# Reading a nanobody interface, swap by swap

The starting design is a nanobody that rests all three of its CDR loops on a bacterial polymerase beta nucleotidyltransferase domain-containing protein. Structures and binding effects alike are computed here, not measured.

Target: MTSTIPTQAPQRFGLPEAAIGAIQLVMAAHPEVERAILYGSRAIGRQRPASDIDLTLIGAAITPGTMARIEAELDDLLLPWMIDLSRLADLSHPPLREHIERVGVVLYGREPSPAGTP

Starting nanobody: QVQLVESGGGLVQAGGSLRLSCAASRRDIELYSMAWFRQAPGKEREFVAKISALTGTTTYGDSVKGRFTISRDNAEYLVYLQMDSLKPEDTAVYYCAAQRIGRIGIGPEDFQYWGQGTQVTVSS

Modelled complex:
Amino acid sequence: MTSTIPTQAPQRFGLPEAAIGAIQLVMAAHPEVERAILYGSRAIGRQRPASDIDLTLIGAAITPGTMARIEAELDDLLLPWMIDLSRLADLSHPPLREHIERVGVVLYGREPSPAGTP
Amino acid sequence: QVQLVESGGGLVQAGGSLRLSCAASRRDIELYSMAWFRQAPGKEREFVAKISALTGTTTYGDSVKGRFTISRDNAEYLVYLQMDSLKPEDTAVYYCAAQRIGRIGIGPEDFQYWGQGTQVTVSS
Repeated sequence: MTSTIPTQAPQRFGLPEAAIGAIQLVMAAHPEVERAILYGSRAIGRQRPASDIDLTLIGAAITPGTMARIEAELDDLLLPWMIDLSRLADLSHPPLREHIERVGVVLYGREPSPAGTP
Repeated sequence: QVQLVESGGGLVQAGGSLRLSCAASRRDIELYSMAWFRQAPGKEREFVAKISALTGTTTYGDSVKGRFTISRDNAEYLVYLQMDSLKPEDTAVYYCAAQRIGRIGIGPEDFQYWGQGTQVTVSS
């Protein structure tokens, strides 16, 4: 008897909650990171299963060393998706900044969620 | 939580100019598009101007285009509305508002944080 039980947890951005949580924990280990913004196909709901995870980080104290450590820690998660990581302050290309403006979603933040605050 | 405090309102004669300021808290304001709305007595809140968070693109309501200019100073957490060629119909309470990235609408429902408002009165 073969039984396939679909155990798909609800997904955000086409990602399991466990994957999102693991990424958030990496960010939380680095106090320099104030926010991580998801953009690209996953933010607009046009991702394919293998689509990259496009992330850009906000934090005035983020250094190139911070970025390298975060990249290594994200790689160590052994997730099946490529994570395209950048620092927002380093992104100067106007169409990319406009894209992030239009579709960006806060995936990680040190402060309470901004949603719904009167 | 973003807190917004408007200032610079007052009484001005038609044809005159006035500059409003909006002081924002120091949390992540660079992630917010900033806008001005206004509300005359008995009327609905009307979009005036918006300046985008990351691109600096400006958008104006039809009734103020060419007369009003929105600008921002992210380092000082300030947003300005320069109002020139003022008319009596510009009389209203003016509100500063903040919209998180990922939203692009110009309706009041598209903005998450609001100031208390500052009165602008244009006499004829």

Numbering runs sequentially along each chain, without an antibody scheme. In CDR1, Asp28 forms a salt bridge with target Arg35, while Leu31 lies against target Arg35 and Ile58, both on strands. Binder Ser33, Ala53, Leu54 and Gly102 all hydrogen-bond to Glu101 on a target helix. Along that helix, binder Leu54 also meets Arg97 and Ile100, Thr55 meets Glu98, and Ile104 meets Arg102. Binder Ile101 reaches across target Ile37, Glu101 and Gly104.

Each round makes swaps in the best nanobody so far, called the reference.

## CDR2 and CDR3 along the helix

Round 1 tries R27A, A53G and T55D, and the predicted verdict is a loss. The variant has no reliable pose. Binder Arg27 had no stable contact, Ala53 bonded to target Glu101 through its backbone, and Thr55 leaned on target Glu98. Glycine may loosen the loop, and aspartate may be repelled by the glutamates, but the effects cannot be separated.

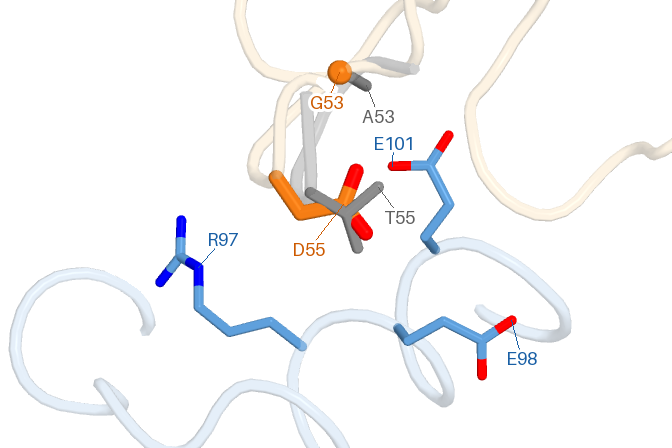
T55D and A53G, laid onto the earlier pose near target Arg97, Glu98 and Glu101, with old side chains gray, new ones orange and target residues blue. The close-ups each come from a single predicted structure, whose polar contacts are dashed; the description keeps to bonds found in a majority of the models.

Round 2 combines T55G, R100E and I101L, a step backward in predicted binding. Again the placement is uncertain. The swaps remove the side chain resting on target Glu98, reverse a charge with no steady partner, and reshape the residue against target Ile37. Any of them could be responsible.

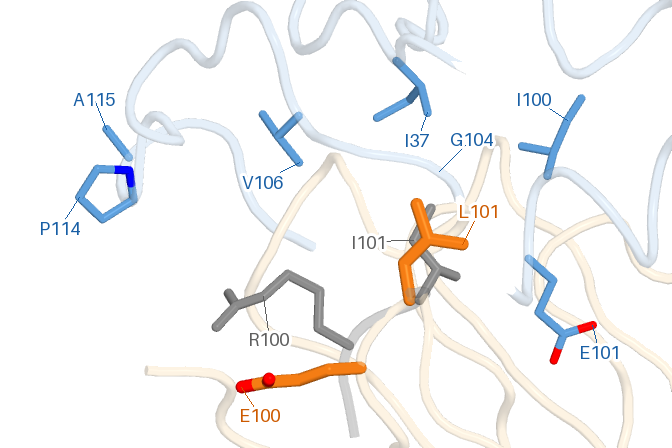
I101L and R100E, with target Ile37, Glu101, Gly104 and Val106 among the residues drawn.

Round 3 brings R100G alone, and predicted binding improves. Neither arginine nor glycine at this CDR3 position holds a lasting contact, and Leu31 even loses its packing on target Arg35, so the contacts do not explain the gain. Perhaps glycine lets the loop settle more easily. R100G enters the reference.

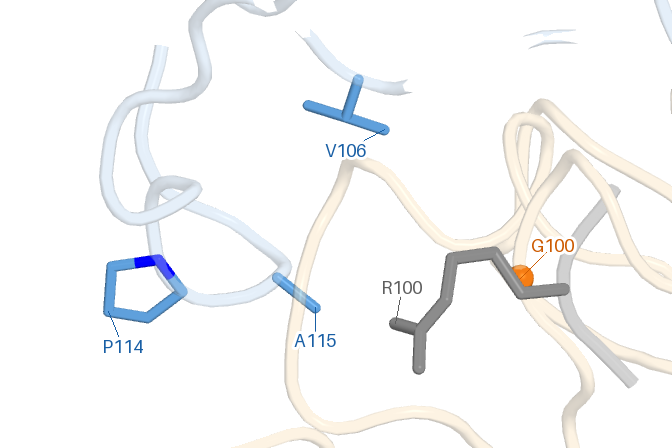
R100G, with target Val106, Pro114 and Ala115.

With R27H, L54G and I101W in round 4, the nanobody likely ranks far below the reference, and no dependable pose emerges. In the reference, Arg27 bonds to the backbone of target Thr117 and Pro118, Leu54 packs against target Leu88, Ile100 and Glu101, and Ile101 sits on target Gly104. Stripping away one hydrophobic side chain while greatly enlarging another could spoil the fit, though no single swap can be blamed.

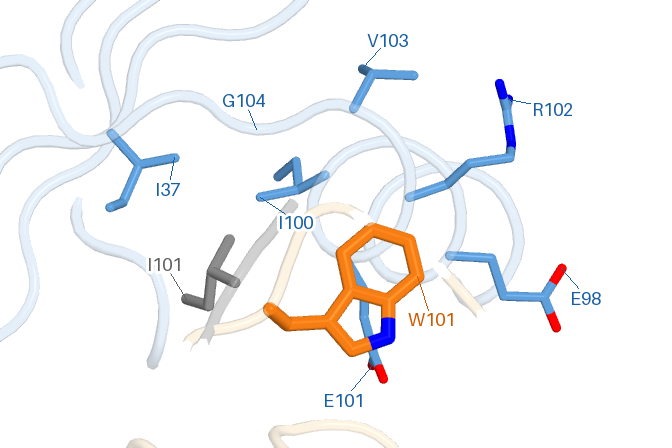
I101W, laid onto the earlier pose, with target Ile37, Glu101 and Gly104 among the residues drawn.

Round 5 tests S52G in CDR2, and the computed verdict is a gain. Binder Ser52 hydrogen-bonded to target Glu101, which glycine only grazes, and Ser33 loses its bond to that glutamate too. In exchange, Thr55 gains a hydrogen bond to it, Leu54 packs against target Arg97, and Leu31 returns to target Arg35. The smaller residue may let CDR2 seat more snugly on the helix. S52G is kept.

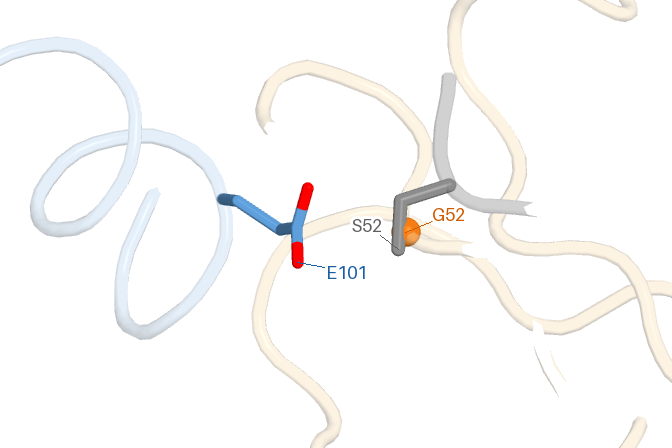
S52G beside target Glu101.

## CDR1, the strands and the tail

In round 6, R26Y is neither a gain nor a loss in predicted binding. Binder Arg26 packed on Pro112 in the target's tail while sitting near the like charge of target Arg35. Tyrosine keeps the proline contact and removes that charge, to no evident benefit. The reference stays as it is.

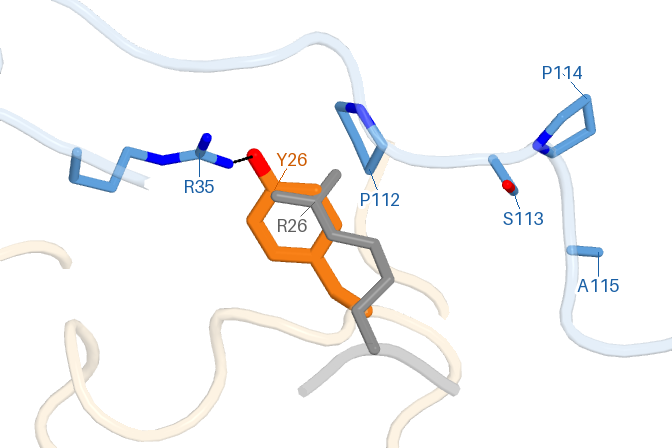
R26Y, with target Arg35 and the stretch from Pro112 to Ala115.

Round 7 makes L31F, and predicted binding deteriorates sharply. The leucine lay against target Arg35 and Ile58. Phenylalanine keeps Ile58 but trades Arg35 for target Leu88. Both side chains are hydrophobic, so shape is the likely problem, with a broad, rigid ring fitting this spot poorly.

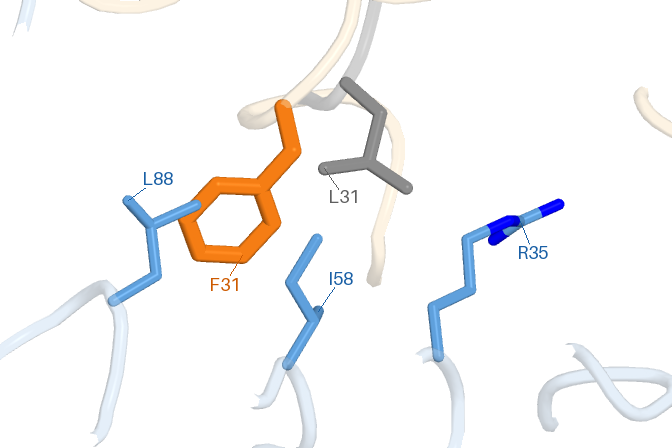
L31F among target Arg35, Ile58 and Leu88.

With R26V, I104T and G107E in round 8, the nanobody likely ranks above the reference. Val26 gives up both the contact with target Pro112 and the charge near target Arg35. In CDR3, Thr104 packs on target Arg102 as isoleucine did, and Glu107, like the glycine before it, has no steady partner.

Nearby, binder Ser25 loses a backbone bond to target Ala115, while Arg27 gains a bond to the backbone of target Arg110 and itself comes close to Arg35. Like charges therefore remain neighbours, and the contacts single out no cause. All three swaps carry forward.

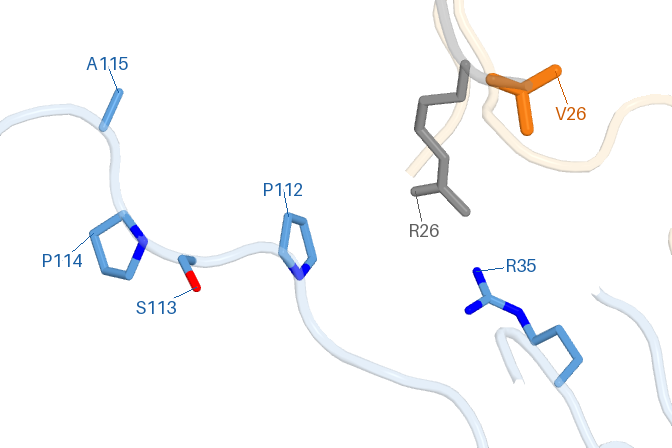
R26V, with target Arg35 and the stretch from Pro112 to Ala115.

Round 9 tries L31A, and the predicted verdict is a loss. Leucine packs on target Ile58 in the current reference, whereas alanine only brushes Ile58 and Arg35. Binder Glu30 picks up Ile58 and Tyr32 bonds to Arg35, while Arg27 leaves Arg35 and loses its bond to target Arg110. The rearrangement apparently cannot make up for the missing hydrophobic bulk.

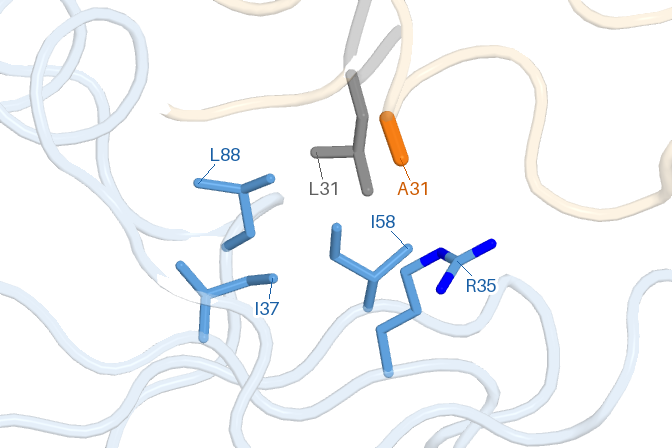
L31A, with target Arg35, Ile37, Ile58 and Leu88.

## Across the helix and strand faces

Round 10 isolates L54G, a large step backward in predicted binding that leaves the pose unresolved. Binder Leu54 packed against target Leu88, Arg97, Ile100 and Glu101, with backbone bonds to Arg97 and Glu101. Glycine could in principle make the same backbone bonds, which suggests that the leucine side chain is what holds them in place. This swap could also be enough to account for round 4.

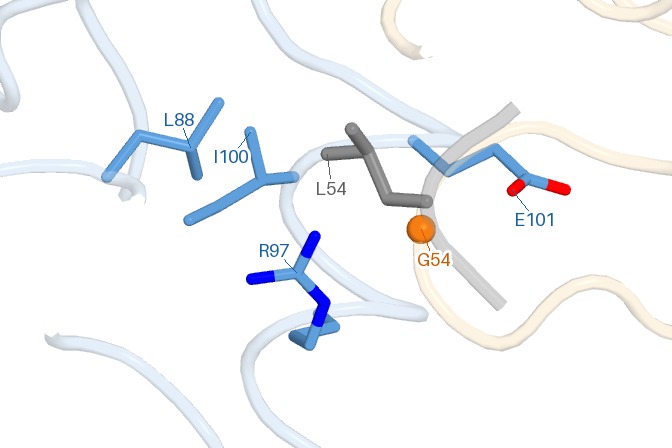
L54G, laid onto the earlier pose, with target Leu88, Arg97, Ile100 and Glu101.

Round 11 brings R27L, E30Y and I101E, and predicted binding falls steeply, with no trustworthy placement. Leucine lacks the polar side chain of Arg27, which bonded to target Arg110, and tyrosine adds bulk where Glu30 skimmed target Ile58. The third swap puts a negative charge where isoleucine lay against target Ile37, Glu101 and Gly104. That mismatch is a plausible culprit, but it is not tested alone.

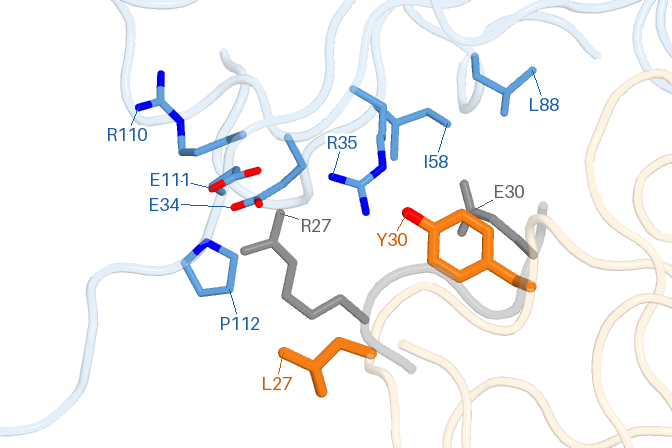
R27L and E30Y, laid onto the earlier pose, with target Arg35, Ile58 and Arg110 among the residues drawn.

With D28W in round 12, the nanobody likely ranks far below the reference. Binder Asp28 both packed against target Arg35 and formed a salt bridge with it. Tryptophan spreads over target Glu34, Arg35, Arg110 and Pro112 but cannot pair with the charge. Broader contact seems a poor substitute for that salt bridge.

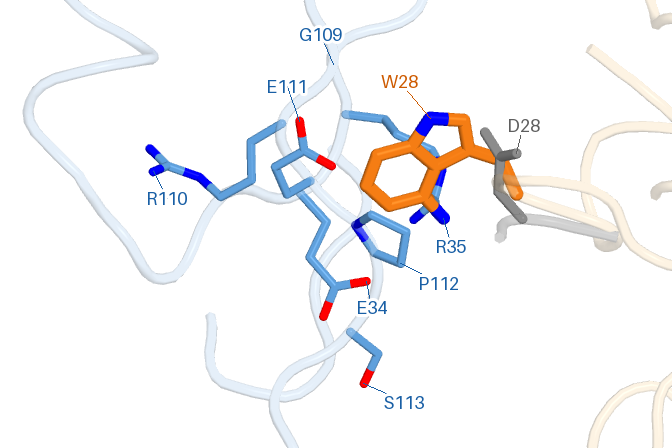
D28W, with the old binder laid onto the new pose near target Glu34, Arg35, Arg110 and Pro112.

Round 13 tests T55R, and the computed verdict is a heavy loss, without a settled pose. Binder Thr55 nestled against target Glu98 and Glu101, bonding to the latter through both backbone and side chain. Arginine looks attractive beside two glutamates, but it is probably too long to reproduce that close geometry.

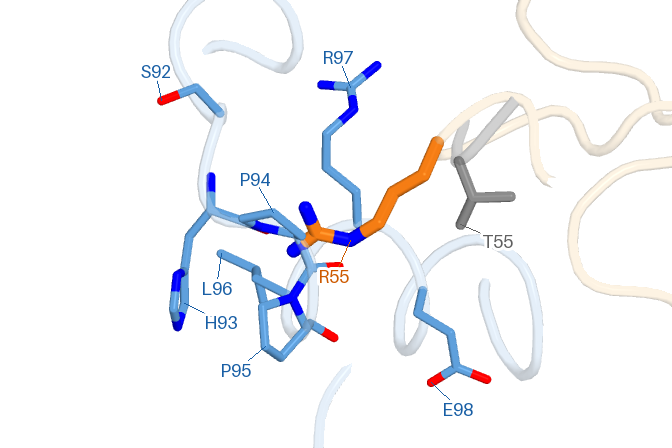
T55R, laid onto the earlier pose, with the target stretch from Ser92 to Glu98.

Round 14 combines G52S, T55G and I101L, a long step backward in predicted binding. The restored Ser52 only grazes target Glu101, as glycine did, although Ser33 regains its bond there. Gly55 keeps the backbone bond to that glutamate but loses threonine's side-chain bond and packing. Binder Leu101 holds target Ile37 and Glu101 but misses Gly104.

Elsewhere, binder Leu54 slips off target Leu88 and Arg27 loses its bond to target Arg110. The interface seems to loosen in several places, with no one swap clearly at fault.

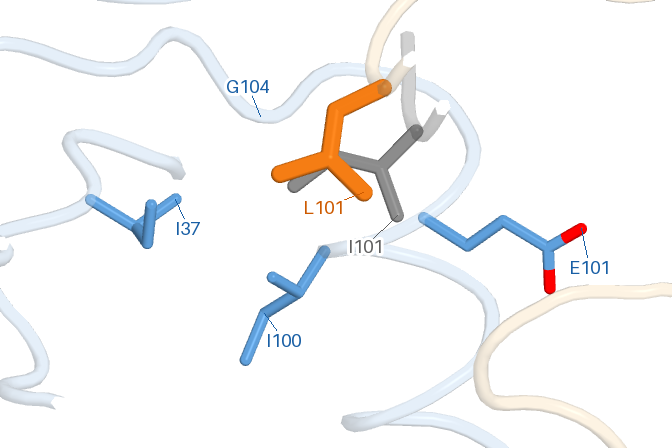
I101L among target Ile37, Ile100, Glu101 and Gly104.

Round 15 makes L31M, and predicted binding weakens. Methionine keeps leucine's contact with target Ile58 and adds target Arg35 and Ile37, while binder Arg27 moves away from Arg35. These changes look favorable and do not explain the decline. A flexible chain may simply cost more to hold in place than compact, branched leucine.

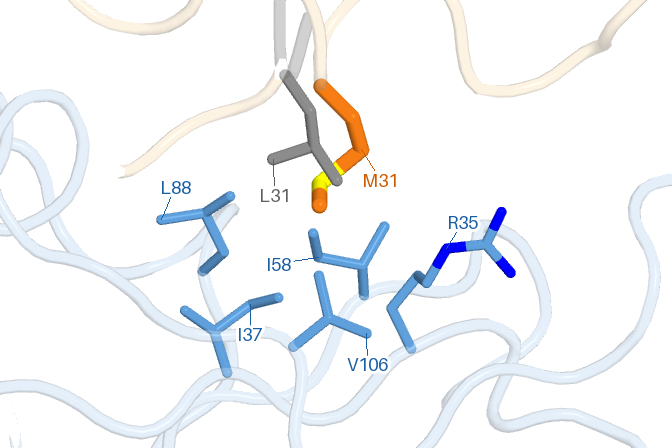
L31M, with target Arg35, Ile37, Ile58, Leu88 and Val106.

## The resulting interface

The best design is the one from round 8, carrying R26V, S52G, R100G, I104T and G107E. It is predicted to bind far better than the start, and its modelled interface is confident.

Its sequence: QVQLVESGGGLVQAGGSLRLSCAASVRDIELYSMAWFRQAPGKEREFVAKIGALTGTTTYGDSVKGRFTISRDNAEYLVYLQMDSLKPEDTAVYYCAAQGIGRTGIEPEDFQYWGQGTQVTVSS

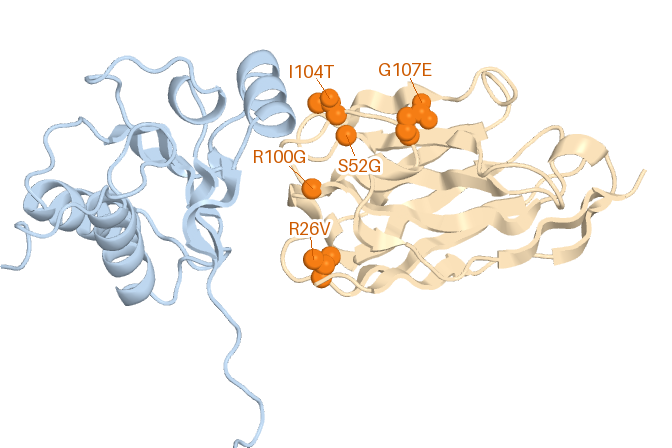
The whole final complex, with the target pale blue, the binder pale orange and side chains that differ from the start as orange spheres.

## What this target wants

The predictions favor a binder that surrounds target Glu101 with hydrogen bonds, here from the backbones of Ala53, Leu54, Thr55 and Gly102 and the side chain of Thr55. They favor leucine at binder position 54, against target Leu88 and Ile100, and a short polar threonine at 55. On the strands, they favor aspartate at binder position 28 to pair with target Arg35, and leucine at 31 to cover target Ile58. Binder Ile101 against target Ile37 also looks worth keeping, though it is only ever replaced alongside other swaps.

Glycine is favored at binder positions 52 and 100, where the gains appear indirect. Val26, Thr104 and Glu107 are supported only as a set. The predictions argue against removing the side chain at binder position 54, placing arginine at 55, trading the salt bridge at 28 for a large aromatic, or changing 31 to alanine, phenylalanine or methionine. On this surface, they reward a close fit and matched charge over simply touching more of the target.